The surface that this nanobody covered on RecX, a regulatory protein from Chloroflexota, was built mostly from helices and mixed hydrophobic side chains with charged ones. All structures and binding effects described here were computed, and only experiments could confirm them.

Target sequence: MAEANHLEESLPEIIGRKNYVRAVVLAQKLGYPESEIRHMQELALKQMACDYRNGFAVRNLAREWGFSKADLENVLMTALGEYENVSDKKRLRQCYDVKTGKYLTLLQWVKQFLSA

Starting nanobody: QVQLQESGGGLVQPGGSLRLSCAASGLSVRDTYSSWYRQAPGKERELVATTIPYGGYRQYADSVKGRFTISRDNAKNTVSLQMNSLKPEDTAVYYCNLKSLAFNDDDDYWGQGTQVTVSS

Residues are numbered sequentially along each chain, not by an antibody scheme. At the start, the binder's CDR1 lay against target residues His39, Glu42 and Lys46, while CDR2 covered Pro12, Ile15, Glu36, His39 and Met40. CDR3 reached Ile15, Lys18, Tyr20, Asp51, Glu82 and Tyr83. Each mutant was made from the best design so far and compared with it.

With L101Q, the binder was predicted to hold the target far less firmly. Leu101 in CDR3 had rested against the target's Ile15 and made a backbone hydrogen bond to Tyr20, but the mutant could not be placed reliably. A polar amide probably made a poor substitute for leucine on this hydrophobic spot.

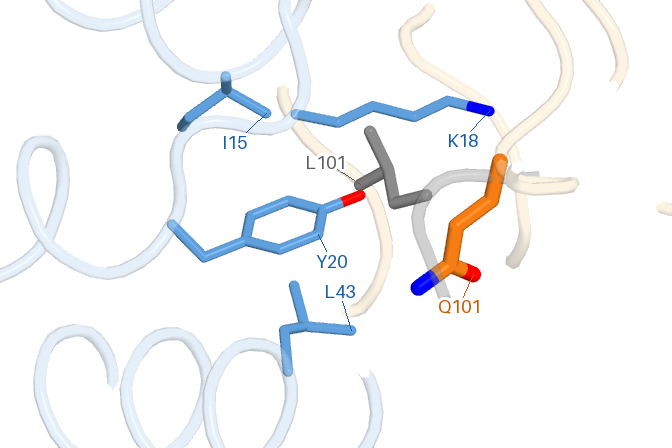
L101Q beside target Ile15, Lys18, Tyr20 and Leu43, with the old side chain in gray, the new one in orange and target residues in blue. In every panel, a dashed line is a polar contact in that particular model; only those that persist from model to model count as bonds in the text.

S100G brought a large loss in predicted affinity. Ser100 in CDR3 had hydrogen-bonded through its backbone to the target's Lys18, and the mutant had no dependable binding position. Glycine can make the same backbone bond, so the cause may have been added flexibility in the loop.

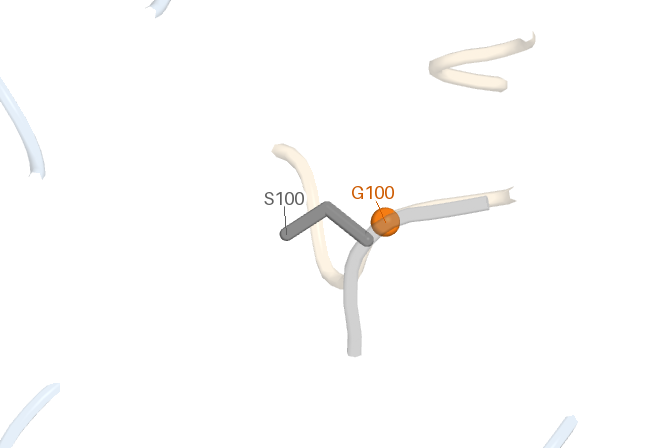
S100G laid onto the earlier design's pose, with no target residue near enough to be drawn.

Against the best design so far, G55S likely lost on binding by a wide margin. Gly55 in CDR2 had made a backbone hydrogen bond to the target's Glu36, whereas the mutant's placement was uncertain. Glycine allows backbone angles and close approaches that other residues resist, and this turn may have needed that freedom.

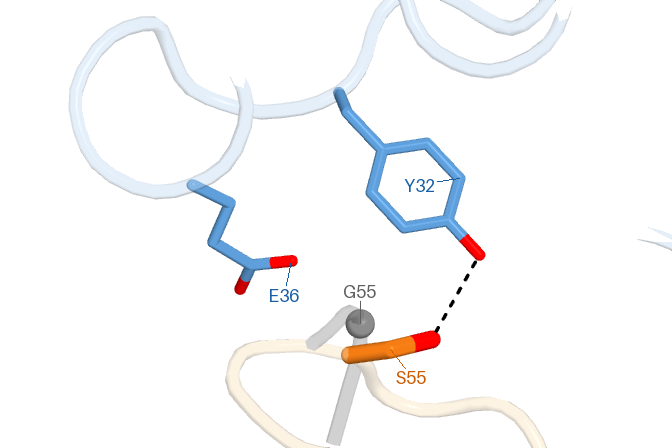
G55S with target Tyr32 and Glu36.

If tested, I52V was expected to come out behind the best design so far. Ile52 in CDR2 had leaned on the target's Pro12, but valine, one carbon shorter, kept no consistent contact. The binder's Arg30 gained a hydrogen bond to His39, which apparently did not make up for the lost reach.

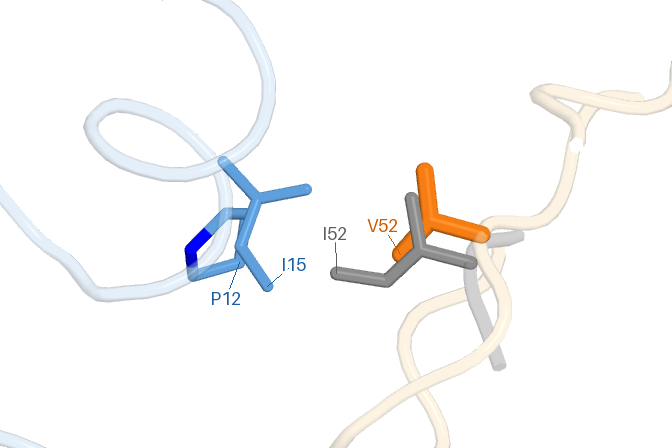
I52V with target Pro12 and Ile15.

As a variant of the best design so far, Y54F was a stronger predicted binder. Tyr54 in CDR2 had nestled among the target's Ile15, Glu36, His39 and Met40, with a hydrogen bond to His39. Phenylalanine gave up that bond, kept those neighbors and added Leu43, which the binder's Asp31 now touched too. This largely hydrophobic pocket seemed to suit a ring without a hydroxyl, and Y54F was carried forward.

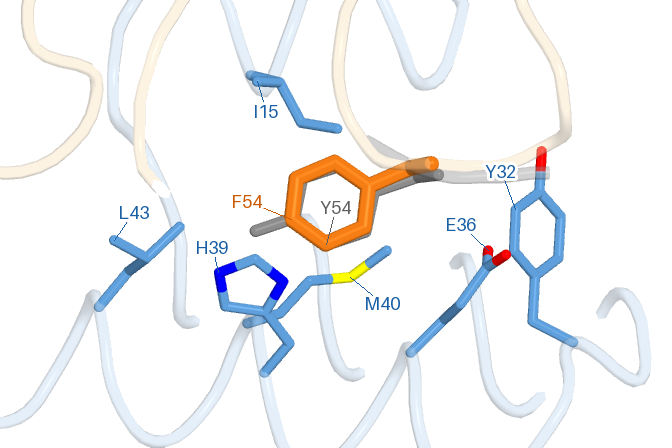
Y54F among target Ile15, Tyr32, Glu36, His39, Met40 and Leu43.

With Y109K, the binder was modelled as holding the target more firmly. In the Y54F design, Tyr109 of CDR3 had hydrogen-bonded to the backbone of the target's Val86. Lysine did the same, and the binder's Asp106 came to rest against Val86. A positive charge might have steadied this acidic stretch of CDR3, though the contacts explained little. Y109K joined Y54F in the best design so far.

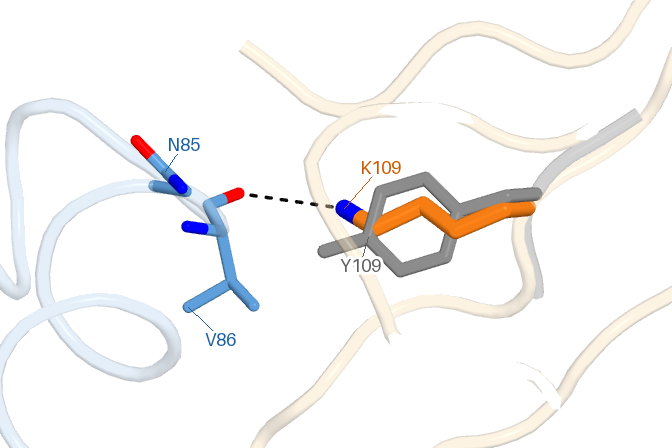
Y109K with target Asn85 and Val86.

L101V led to a loss in predicted affinity. Like Leu101 in this design, valine touched the target's Leu43 and made the backbone hydrogen bond to Tyr20. Nearby, however, the binder's Pro53 lost contact with His39 and Phe54 with Glu36, while Arg30 gained a hydrogen bond to His39. Taken with L101Q, this suggested that the site needed both the hydrophobicity and the shape of leucine.

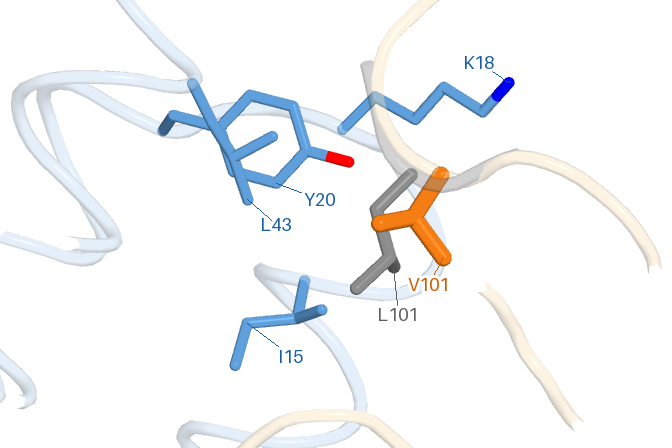
L101V with target Ile15, Lys18, Tyr20 and Leu43.

Set against the best design so far, N104P likely lost on binding. Asn104 in CDR3 had lain against the target's Asp51, with backbone hydrogen bonds to Asp51 and Lys90 and another hydrogen bond to Tyr52. Proline only grazed Arg91. The binder's Tyr57 gained a hydrogen bond to Tyr32, but Phe103 lost its backbone bond to Lys18, and the contacts of Val2 with Val86 and Asp31 with Leu43 disappeared. Proline's rigid ring and lack of a backbone NH probably reshaped the loop.

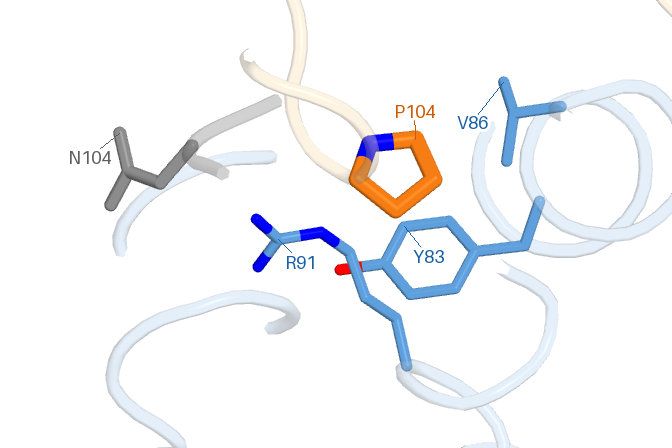
N104P, with the old binder laid onto the new pose, near target Tyr83, Val86 and Arg91.

In a test, D106Y would be expected to finish about level with the best design so far. Aspartate and tyrosine at this CDR3 position both touched the target's Val86. The binder's Phe103 gained contact with Lys46, while Asn104 lost its packing against Asp51 and its backbone bond to Lys90. These shifts may have cancelled out, and Asp106 stayed.

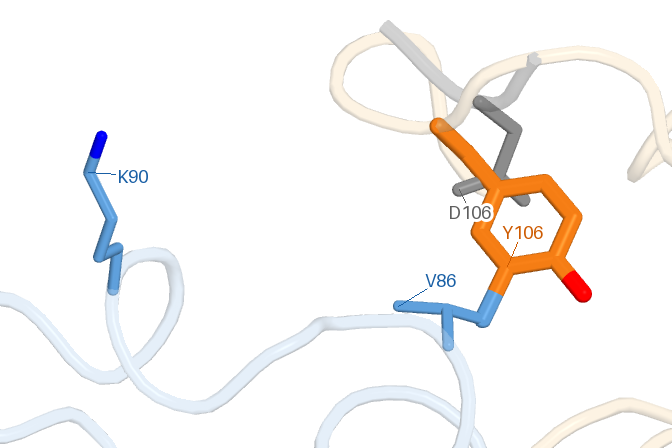
D106Y with target Val86 and Lys90.

As a variant of the best design so far, N104R was predicted to be about equally effective. Arginine kept the backbone bond and side-chain contact with the target's Asp51, and lay against Tyr52 instead of hydrogen-bonding to it. The bond to Lys90 went, as did the contact between the binder's Val2 and Val86. No salt bridge to Asp51 appeared, so the new charge seemed to add little, and asparagine was retained.

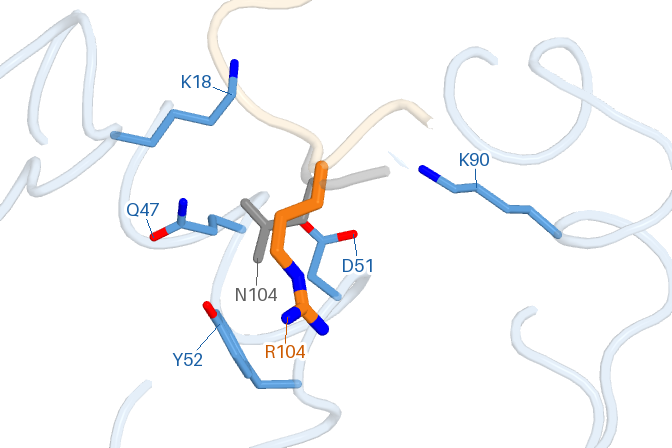
N104R with target Lys18, Gln47, Asp51, Tyr52 and Lys90.

With D31L, the binder was computed to hold the target much less firmly. Asp31 in CDR1 had hydrogen-bonded to the target's His39, touched Leu43 and formed a salt bridge with Lys46, although it sat near the like charge of Glu82. The mutant found no convincing placement. Losing the polar interactions probably cost more than removing that repulsion could return.

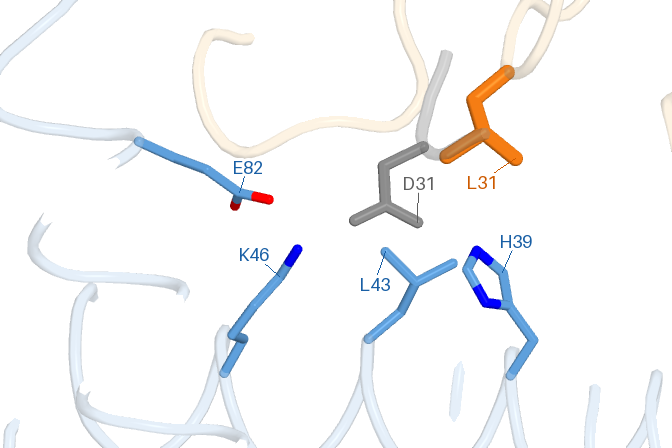
D31L with target His39, Leu43, Lys46 and Glu82.

The reversion F54Y produced a large loss in predicted affinity. Phe54 had filled the pocket formed by the target's Ile15, Glu36, His39, Met40 and Leu43, and with the hydroxyl restored no trustworthy complex emerged. The direction agreed with Y54F, but the contacts did not explain the size, since the starting design had accommodated tyrosine here.

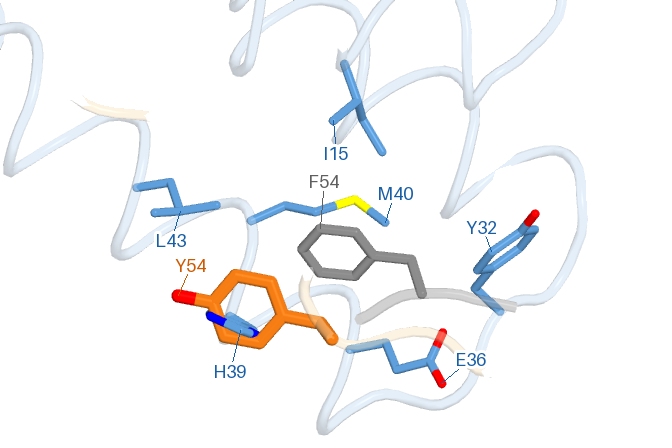
F54Y laid onto the earlier design's pose, among target Ile15, Tyr32, Glu36, His39, Met40 and Leu43.

Compared with the best design so far, R30S likely lost on binding. Arg30 in CDR1 had stretched along the target's His39 and formed a salt bridge with Glu42. Serine offered only a backbone hydrogen bond to His39, and the binder's Asp31 slipped off Leu43. Arginine's length, its charge or both probably mattered.

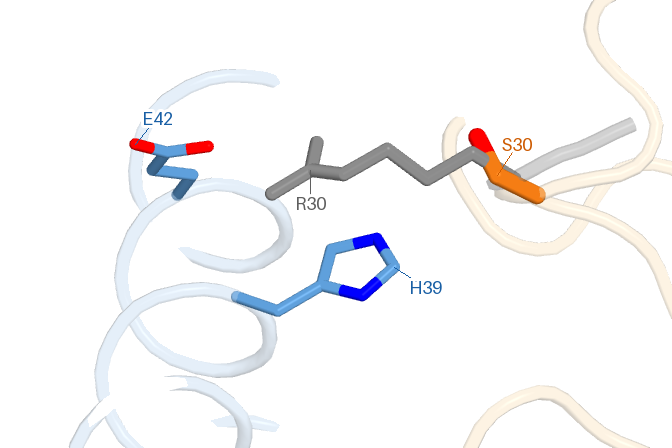
R30S with target His39 and Glu42.

If tested, A102L+K109Y was expected to come out ahead of the best design so far. In CDR3, Ala102 had touched the target's Lys46, whereas leucine lay against Glu82. Tyr109 held no regular contact, so the bond from Lys109 to the Val86 backbone was gone. Elsewhere, the binder's Leu101 met Ile15, Phe103 met Lys46, and Asp105 made a backbone hydrogen bond to Lys18. Val2 left Val86, and Asp31 lost both Leu43 and its salt bridge with Lys46. CDR3 may have seated more snugly, but neither substitution was tried alone on this design, so neither could take the credit. Both were carried forward, undoing Y109K.

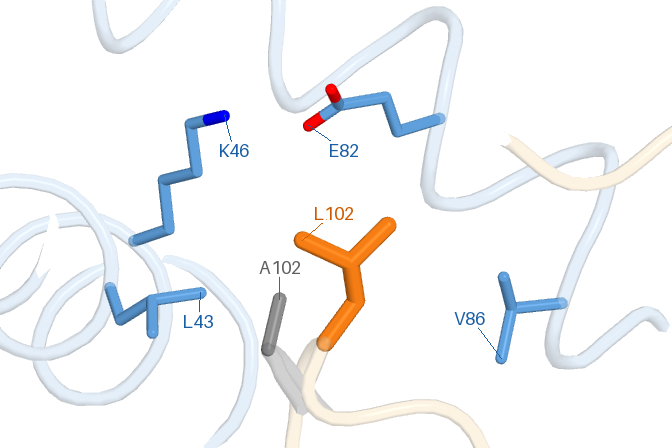
A102L with target Leu43, Lys46, Glu82 and Val86.

As a variant of the best design so far, F103L was a weaker predicted binder. Phe103 in CDR3 had sat among the target's Lys46, Cys50, Ala79, Glu82 and Tyr83. Leucine kept the backbone bond to Lys18 but touched only Tyr83 and Val86. The binder's Ile52, Leu101 and Leu102 also came away from Pro12, Ile15 and Glu82, respectively. In CDR1, Ser28 gained a backbone bond to Glu82 and Asp31 regained its salt bridge, while Arg30 drew near the like charge of Lys46. The broad aromatic ring seemed to anchor the loop in a way leucine could not.

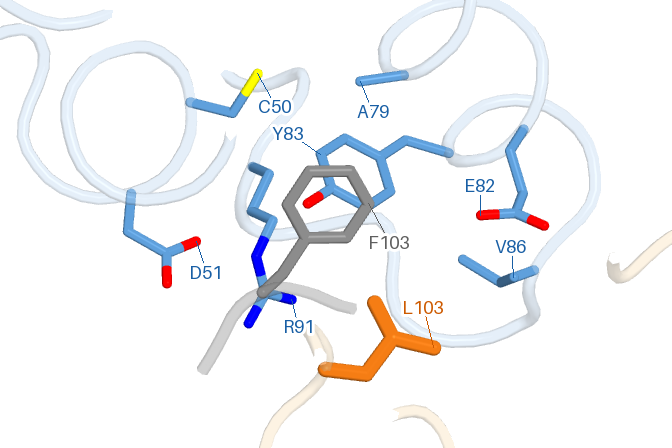
F103L with target Cys50, Asp51, Ala79, Glu82, Tyr83, Val86 and Arg91.

With S100F, the binder was predicted to grip the target far less firmly. Ser100's backbone bond to the target's Lys18 gave way to ring contacts with Glu82 and Val86. The binder's Leu101 lost Ile15 and Leu43, and Phe54 lost Glu36. Asp31 recovered its contacts with Leu43 and Lys46, and Tyr33 bonded to the backbone of Gly16, apparently without compensating. Since glycine had also fared badly, a small side chain that preserved the loop's shape seemed necessary.

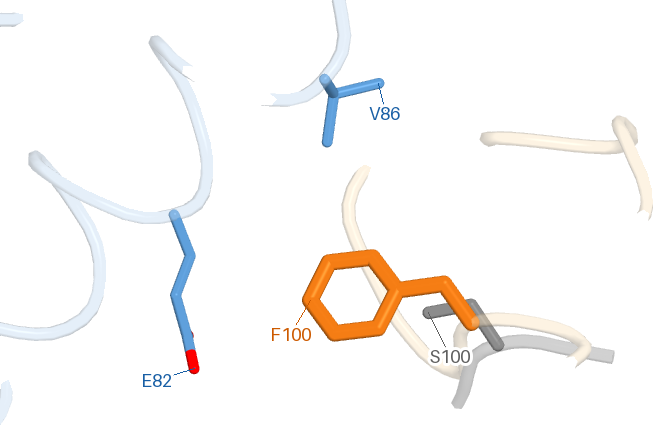
S100F with target Glu82 and Val86.

N104R, now made in the design carrying Leu102, gave roughly unchanged predicted affinity. Here Asn104 had hydrogen-bonded to the target's Gln47 and Tyr52, besides touching Asp51 and bonding to it through the backbone. Arginine kept the Asp51 interactions and the Tyr52 bond, and lay against both Gln47 and Tyr52. It seemed to do much the same job, and was not adopted.

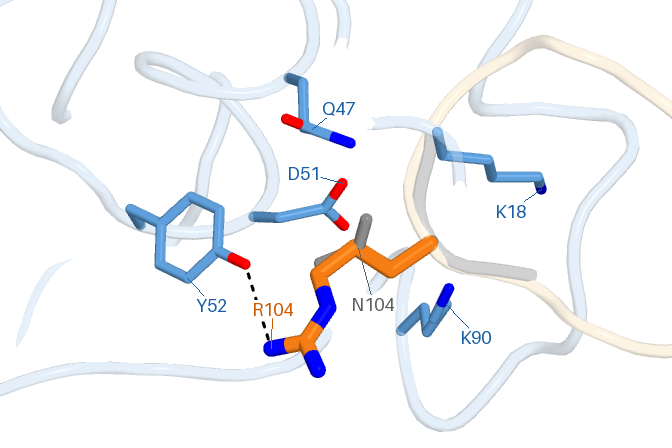
N104R in the Leu102 design, with target Lys18, Gln47, Asp51, Tyr52 and Lys90.

Against the best design so far, N104S likely lost on binding. Serine kept the backbone bond to the target's Asp51 and added another hydrogen bond to it. However, it lacked asparagine's packing there and its bonds to Gln47 and Tyr52, and the binder's Phe103 lost Lys46. Serine was probably too short to span a site that asparagine and arginine could both cover.

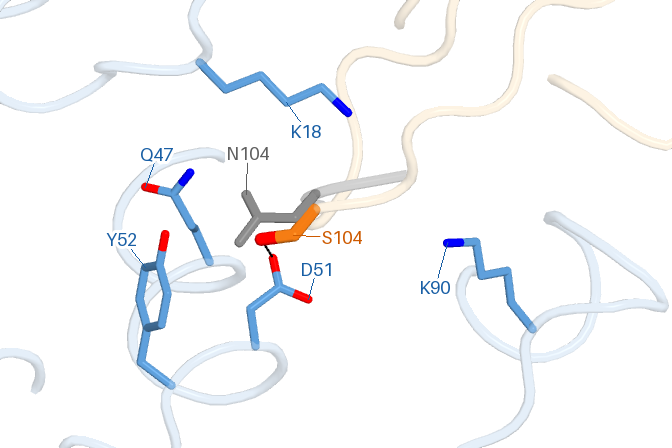
N104S with target Lys18, Gln47, Asp51, Tyr52 and Lys90.

Put to a test, F54N+S100G would be expected to fall far behind the best design so far. Phe54 had contacted the target's Ile15, Glu36, His39 and Met40, and Ser100 had made its backbone bond to Lys18, but the double mutant had no reliable binding position. A small polar residue would probably fill the Phe54 pocket poorly. Yet S100G alone had caused a large predicted loss earlier, so the share due to F54N was unknown.

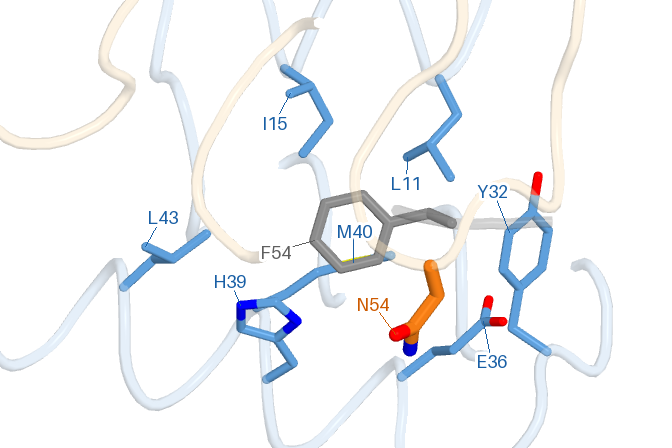
F54N laid onto the earlier design's pose, among target Leu11, Ile15, Tyr32, Glu36, His39, Met40 and Leu43.

The best design overall differed from the start by Y54F+A102L, position 109 having returned to tyrosine. It was predicted to bind far better than the starting nanobody, and its interface was modelled with confidence.

Final nanobody: QVQLQESGGGLVQPGGSLRLSCAASGLSVRDTYSSWYRQAPGKERELVATTIPFGGYRQYADSVKGRFTISRDNAKNTVSLQMNSLKPEDTAVYYCNLKSLLFNDDDDYWGQGTQVTVSS

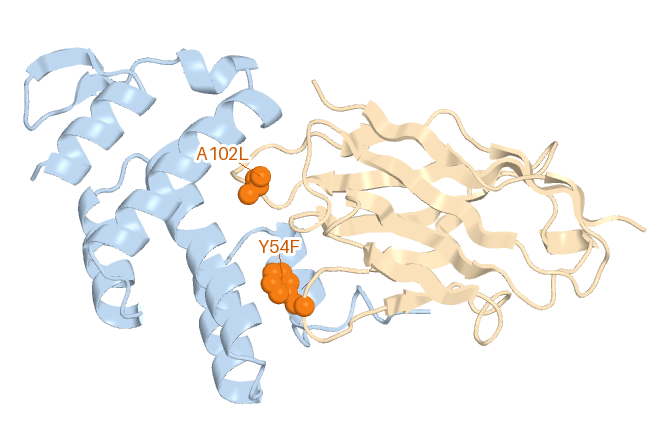
The final complex, with the target in pale blue, the binder in pale orange and the side chains that differ from the start as orange spheres.

The predictions favored a binder with well-fitted hydrophobic side chains on RecX's helices. These were Phe54 against the target's Ile15, His39 and Met40, Phe103 among Cys50, Ala79 and Tyr83, Leu101 on Ile15 and Leu43, and Ile52 on Pro12. Leu102 beside Glu82 belonged to the best combination, though its own contribution was not isolated. Around these, the predictions favored Gly55 and Ser100, with their backbone bonds to the target's Glu36 and Lys18, and a polar residue at 104 long enough to reach both Asp51 and Tyr52. They also favored keeping Arg30 and Asp31 beside His39, even though neither formed a salt bridge in the final complex. Position 106 accepted aspartate or tyrosine, and the preference at 109 remained unsettled.

The changes to avoid, by the same predictions, were smaller side chains at 30, 52, 101 and 103, added polarity at 54 or 101, and leucine at 31. Serine at 55, glycine or a bulky ring at 100, and proline or serine at 104 were disfavored as well.